# Substitutions in a minibinder against a DUF3887 protein

The target was a DUF3887 domain-containing protein from Mesorhizobium.

Target sequence: MATLEISSSERDRIERVLQAAISGSWKEFKPLPDEPFSSEKSMLDQFEDSSNRIRRAGANLEKSTGIELQEDGTRFILTKFNSNDGTSIILTLHSTDDSEFSIISIWNFFQGTGPQIVVQ

Starting binder: MSEELRKAVNKLMGILTEEEKKKLEELGGEDALEKAIERGEEIEVDSKKAPDAISELAKMGFIVKIKFKKGNLYVKVELAQ

Structure prediction before any mutation:
């Protein structure tokens, strides 16, 4: 039975995304997924906007992570970054399993306006 | 077909798996996809192409429901009110 807790690999990847955003470094962000972006240009735009918001929020940034387990054992890992300045960013990862060998991709990293993408 | 629905059909046609594209062509192509959306049916999409298109559909105001089954990505696109 797959666990409802994030794996150490998933946690490390989330932290590396956050550090890249704090640094404002696309070069640190770009290699983080194990699969290519579906649109590098779109993801660059998302990263730049999200990084700017995260850097502006500073110490007021709060992070929370949830898991949506899929029927085939893969998982969507949803990390929300919120602050009282109006920052409300969603980072969506897809991870093939809870092992150290999971294949982790980054699907989006943008300011959310509501749950129009629904993981089932 | 409404303007919004036509845009969703065009976006989804670009991300279908080859298997789903073949299936839909046998059922009427874009018209069949339009009906699948209206009926709330699952549509098999290429997980490597899908993330940006899913985000674009959400930005257009659609509700996009996603799930993985046996390594395949499925989406349902619901019209905004």
């Amino acid at each position: 039975m797959a666990t409802l807790e994030i794996s150490s690999s998933e946690r490390d990847r989330i932290e590396r995304v956050l550090q890249a955003a704090i640094s404002g470094s696309w070069k640190e962000f770009k290699p983080l997924p194990d699969e290519p972006f579906s649109s590098e240009k779109s993801m660059l735009d998302q990263f730049e906007d999200s990084s700017n918001r995260i850097r502006r929020a500073g110490a007021n940034l709060e992070k929370s992570t949830g898991i949506e387990l899929q029927e085939d054992g893969t998982r969507f890992i949803l990390t929300k970054f919120n602050s009282n300045d109006g920052t409300s960013i969603i980072l969506t990862l897809h991870s093939t399993d809870d092992s150290e060998f999971s294949i982790i991709s980054i699907w989006n990293f943008f300011q959310g306006t509501g749950p129009q993408i629904v993981v089932q | 077909m409404s303007e919004e629905l036509r845009k969703a059909v065009n976006k989804l046609m670009g991300i279908l798996t080859e298997e789903e594209k073949k299936k839909l062509e046998e059922l009427g192509g874009e018209d069949a996809l339009e009906k699948a959306i209206e009926r709330g049916e699952e549509i098999e999409v290429d997980s490597k192409k899908a993330p940006d298109a899913i985000s674009e559909l959400a930005k257009m105001g659609f509700i996009v429901k996603i799930k993985f089954k046996k390594g395949n990505l499925y989406v349902k696109v619901e019209l905004a009110q």

All structures and binding changes here were computed by a predictive model, not measured.

## 1. Mutant I54D

Binder Ile54, in helix 4, rested against the target's Trp107 and Ile117. The substitution to aspartate brought a large predicted loss, and the starting design remained the running best. The model could not place this mutant reliably, probably because burying a charge against two hydrophobic side chains is costly.

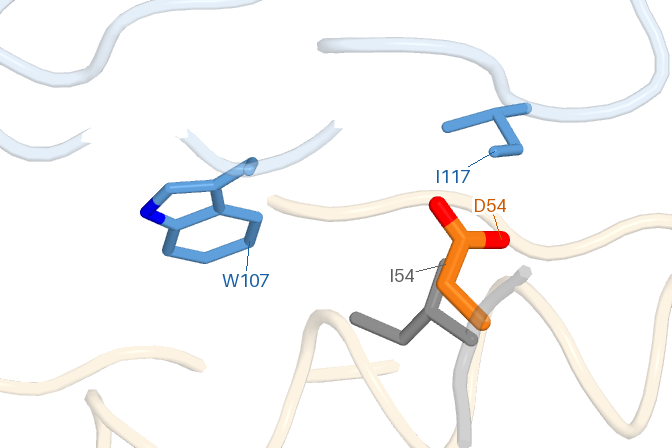
I54D overlaid on the earlier pose near target Trp107 and Ile117, with the old side chain gray, the new one orange and target residues blue. In every panel, a dashed line is a polar contact in that particular model; a bond that most other predictions lack is treated as absent in the text.

## 2. Mutant D52P

Also in helix 4, binder Asp52 touched target Ser39 and hydrogen-bonded to Ser42 and, through a backbone bond, Ser38. Proline left predicted binding about the same and was not kept. It touched Ser38 and Ser39 without those bonds. Among other contact shifts, binder Ser55 gained hydrogen bonds to target Gln46 and Asn108, perhaps compensating.

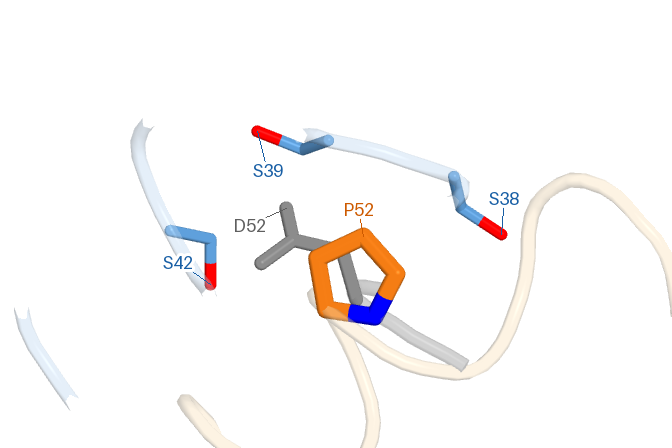
D52P with target Ser38, Ser39 and Ser42.

## 3. Mutant I66H

Binder Ile66, in strand 1, contacted target Phe76, Trp107 and Val119, while its backbone paired with Val118 and Gln120. The histidine mutant was expected to be a far weaker binder and was dropped. No dependable complex emerged, suggesting that a polar ring suited this hydrophobic patch poorly.

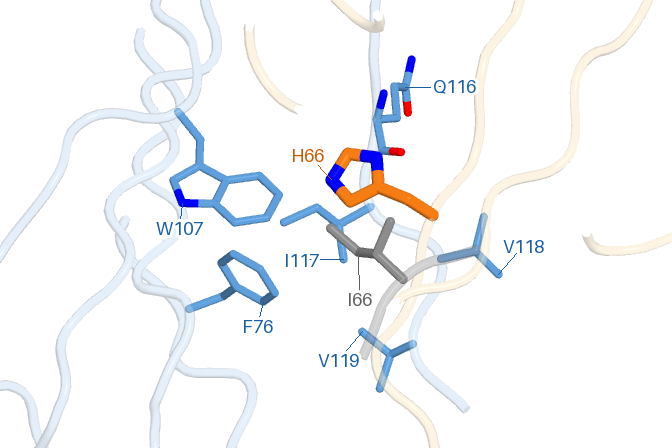
I66H with target Phe76, Trp107 and Gln116 through Val119.

## 4. Mutant I66W

Tryptophan next replaced the same isoleucine facing target Phe76, Trp107 and Val119. This substitution was predicted to weaken binding greatly, so Ile66 stayed. The binder's placement was again uncertain. Since both rings fared badly, the site probably needed a compact aliphatic shape as well as hydrophobicity.

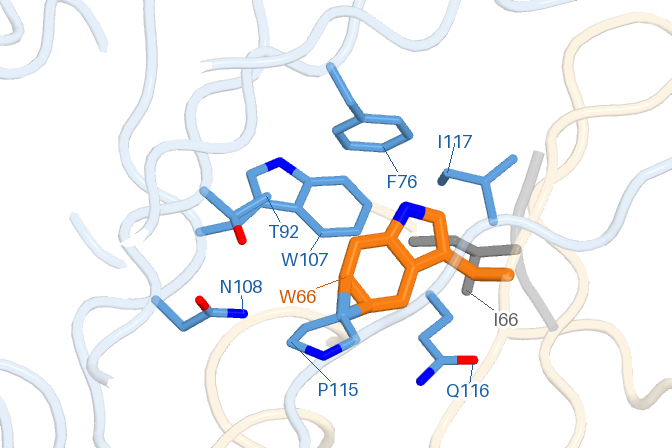
I66W amid target residues including Phe76, Trp107 and Ile117.

## 5. Mutant P51D

Binder Pro51, in helix 4, lay against target Ser38 and Trp107. Aspartate gave a large predicted loss and was discarded. The model found no trustworthy arrangement, plausibly because a charge had replaced both a nonpolar contact with the tryptophan and proline's backbone rigidity.

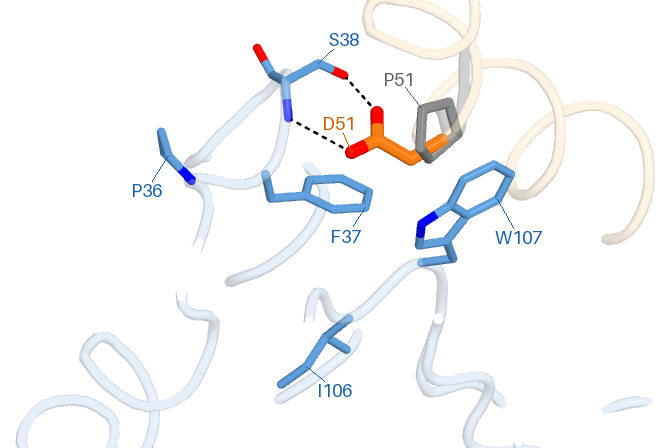
P51D amid target residues including Phe37, Ser38 and Trp107.

## 6. Mutant L73I

In strand 2, binder Leu73 touched target Trp107. Its isomer isoleucine was predicted to weaken binding and was not adopted. The binder docked differently, with Ile73 meeting target Phe110 instead. Branching closer to the backbone may have spoiled the original fit.

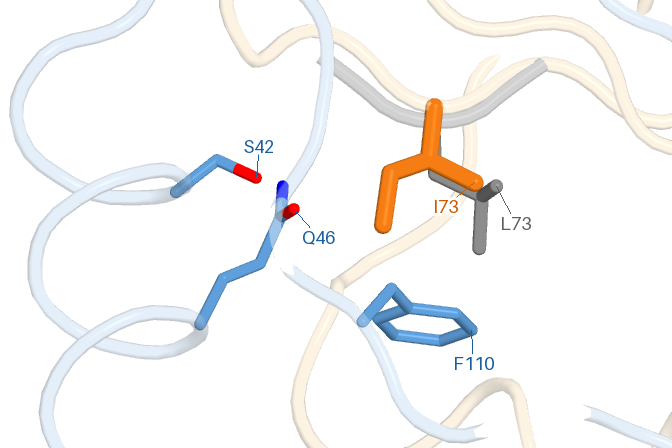
L73I with target Ser42, Gln46 and Phe110, the old binder overlaid on the new pose.

## 7. Mutant I54L

This substitution put leucine where binder Ile54 met target Trp107 and Ile117. Predicted binding hardly changed, and the running best stood. Leu54 only grazed both residues; binder Ala58 gained contact with target Pro115, and binder Lys65 lost contact with target Val118. Taken with I54D, this suggested that nonpolar character mattered more here than exact shape.

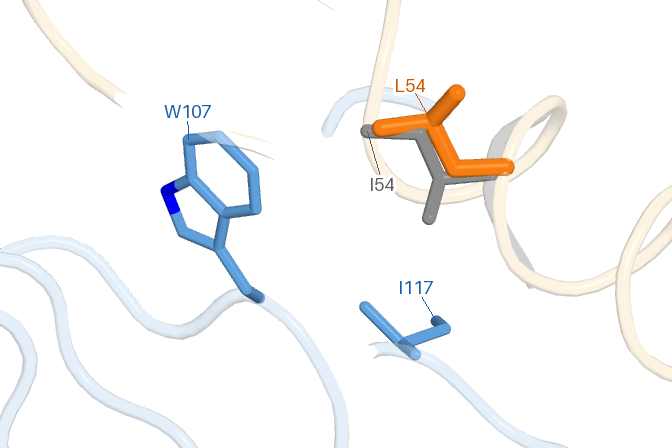
I54L with target Trp107 and Ile117.

## 8. Mutant V64I

Binder Val64, in strand 1, formed backbone hydrogen bonds with the backbone of target Gln116 and Val118. Isoleucine made no appreciable predicted difference, so valine stayed. Both bonds survived, though binder Lys69 lost contact with target Glu71. Either strand-favoring residue could presumably support this pairing.

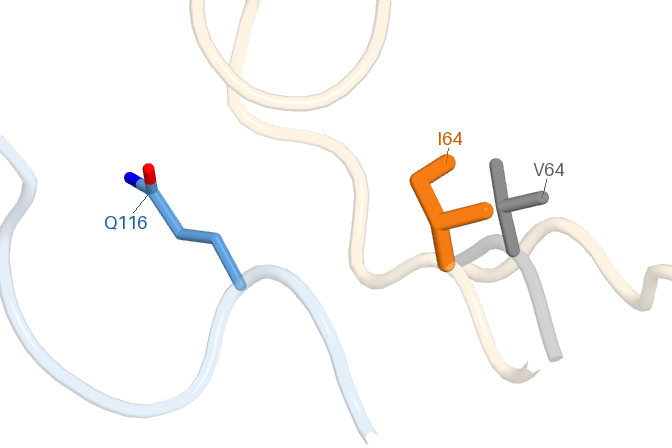
V64I beside target Gln116.

## 9. Mutant G71F

Binder Gly71, in a loop, made a backbone hydrogen bond to target Asp72. The phenylalanine mutant was expected to be a stronger binder and became the running best. Phe71 kept the bond and also lay against Asp72. The ring probably helped by adding contact surface where glycine had no side chain.

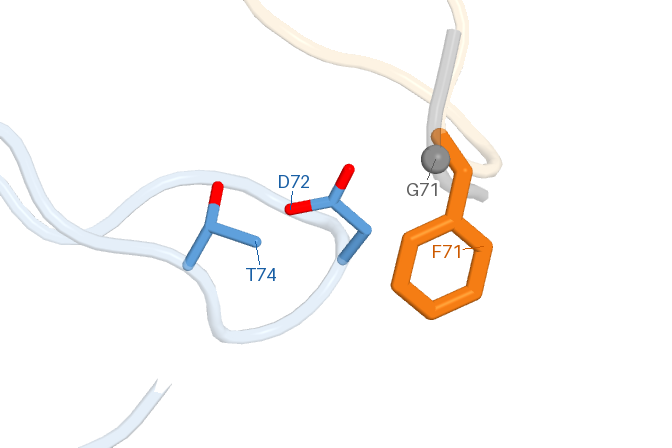
G71F with target Asp72 and Thr74.

## 10. Mutant L73F

With Phe71 in place, phenylalanine replaced binder Leu73, the strand residue touching target Trp107. A large predicted loss followed, and leucine was retained. The model could not settle on a docking position. Because isoleucine had also done worse, the site seemed to require leucine's particular shape.

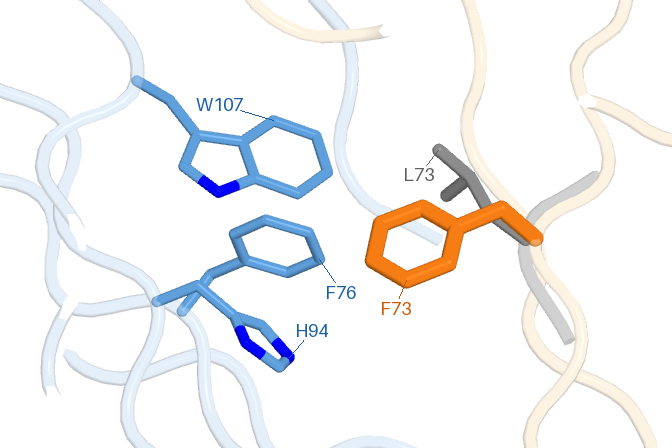
L73F overlaid on the earlier pose near target Phe76, His94 and Trp107.

## 11. Mutant F62H

Binder Phe62, in strand 1, only brushed target Gln116. Histidine was predicted to weaken binding and was set aside. His62 made the same faint contact, so the interface did not explain the result. Phenylalanine may have supported the binder's own fold.

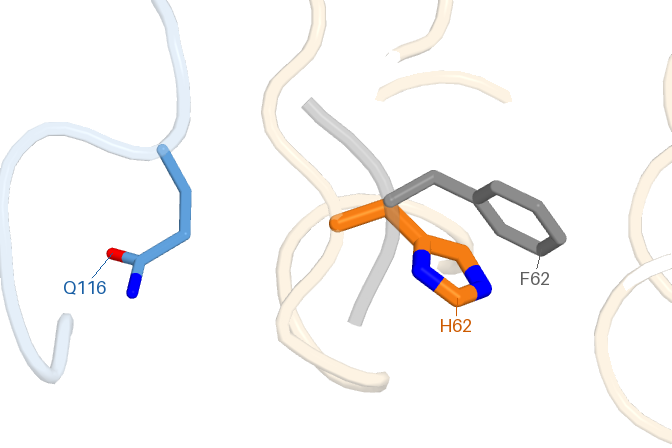
F62H beside target Gln116.

## 12. Mutant K69F

Binder Lys69, in strand 1, lay against target Glu71. With phenylalanine there, the mutant was expected to be a much weaker binder and was rejected. Phe69 still touched Glu71, but a separate salt bridge between binder Lys48 and target Glu35 disappeared. Removing a positive charge beside the acidic target loop may have hurt, although the contacts did not establish the cause.

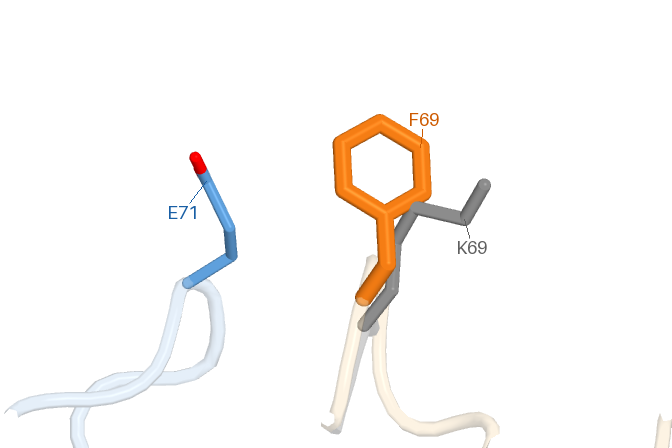
K69F beside target Glu71.

## 13. Mutant S55T

In the running best, binder Ser55 in helix 4 touched target Phe110. Threonine produced a predicted gain and was carried forward with Phe71 as the new running best. Thr55 kept the Phe110 contact and both touched and hydrogen-bonded to target Asn108. Its added methyl group probably filled space and helped orient the hydroxyl.

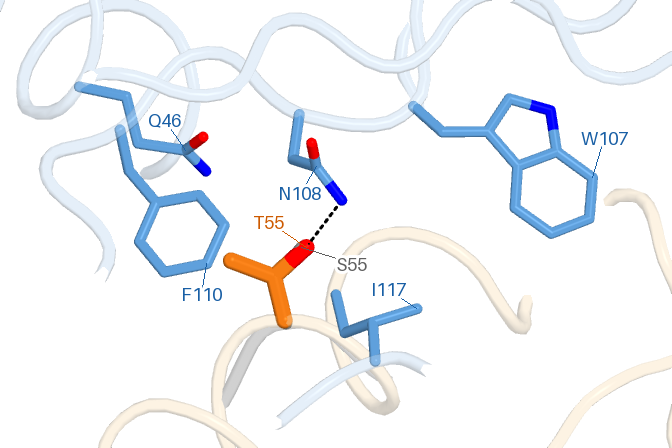
S55T amid target residues including Trp107, Asn108 and Phe110.

## 14. Mutant T17S

Binder Thr17 sat in a loop with no consistent target contact. Predicted binding was essentially unchanged with serine, which was not kept. Ser17 also made no lasting contact, so the missing methyl group probably mattered little.

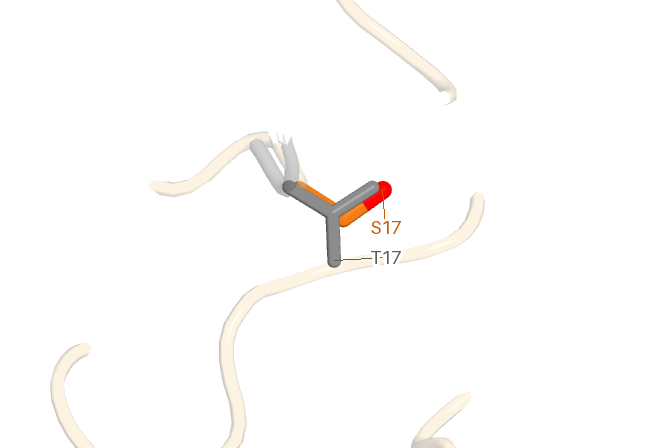
T17S, with no target residue near enough to draw.

## 15. Mutant K76R

Binder Lys76, in strand 2, had no persistent partner on the target. The substitution to arginine was predicted to be about neutral, and the running best stood. Arg76 just reached target Gln120, apparently too lightly to matter.

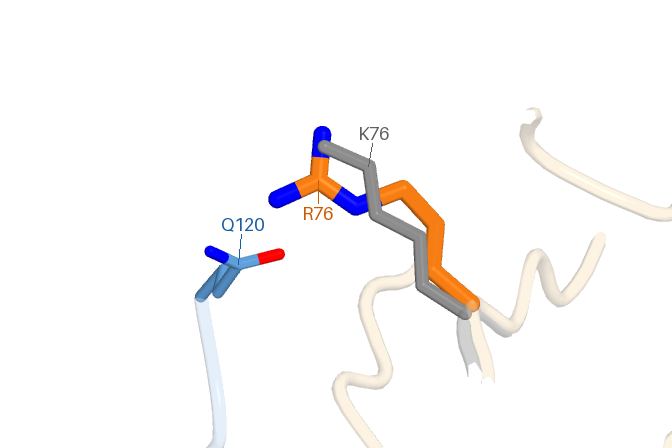
K76R near target Gln120.

## 16. Mutant K67R

Binder Lys67, in strand 1, rested against target Gln120. Arginine yielded neither a clear predicted gain nor a loss, so lysine remained. Arg67 kept the contact, suggesting that either long, positive side chain could serve.

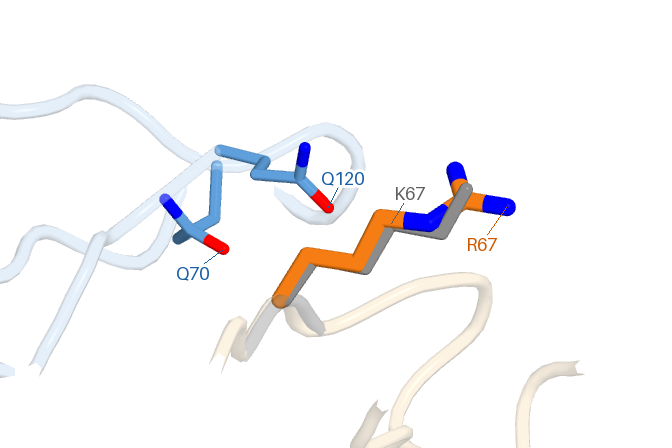
K67R with target Gln70 and Gln120.

## The final design

The best design overall combined G71F and S55T. It was expected to be a much stronger binder than the starting design, and its interface was modelled with confidence.

Final binder: MSEELRKAVNKLMGILTEEEKKKLEELGGEDALEKAIERGEEIEVDSKKAPDAITELAKMGFIVKIKFKKFNLYVKVELAQ

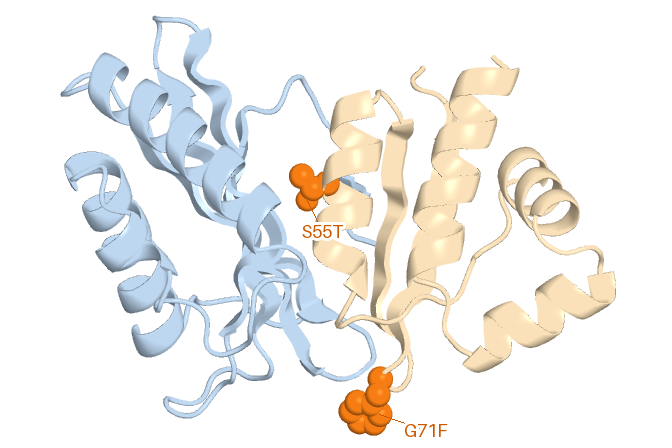
The final complex, with the target pale blue, the binder pale orange and the side chains changed by G71F and S55T as orange spheres.

## What the predictions favored

The interface centered on target Trp107, surrounded by binder Pro51, Ile54, Ile66, Phe68 and Leu73. The predictions favored closely fitting nonpolar side chains there: proline at 51, isoleucine or leucine at 54, isoleucine at 66 and leucine at 73. Phe68, which also touched target Gln70, Phe76 and His94, was never varied. Alongside this patch, binder Val64 and Ile66 paired through their backbones with target Gln116, Val118 and Gln120.

Predicted gains came from enlarging small residues around this center. Binder position 55 favored threonine, offering a hydroxyl and a methyl group near target Asn108 and Phe110, and position 71 favored phenylalanine against target Asp72.

The predictions argued against aspartate at binder positions 51 and 54, histidine or tryptophan at 66, and isoleucine or phenylalanine at 73. They also favored keeping Phe62 and Lys69, for less certain reasons. Conservative substitutions at binder positions 17, 64, 67 and 76, and proline at 52, were tolerated without a predicted gain.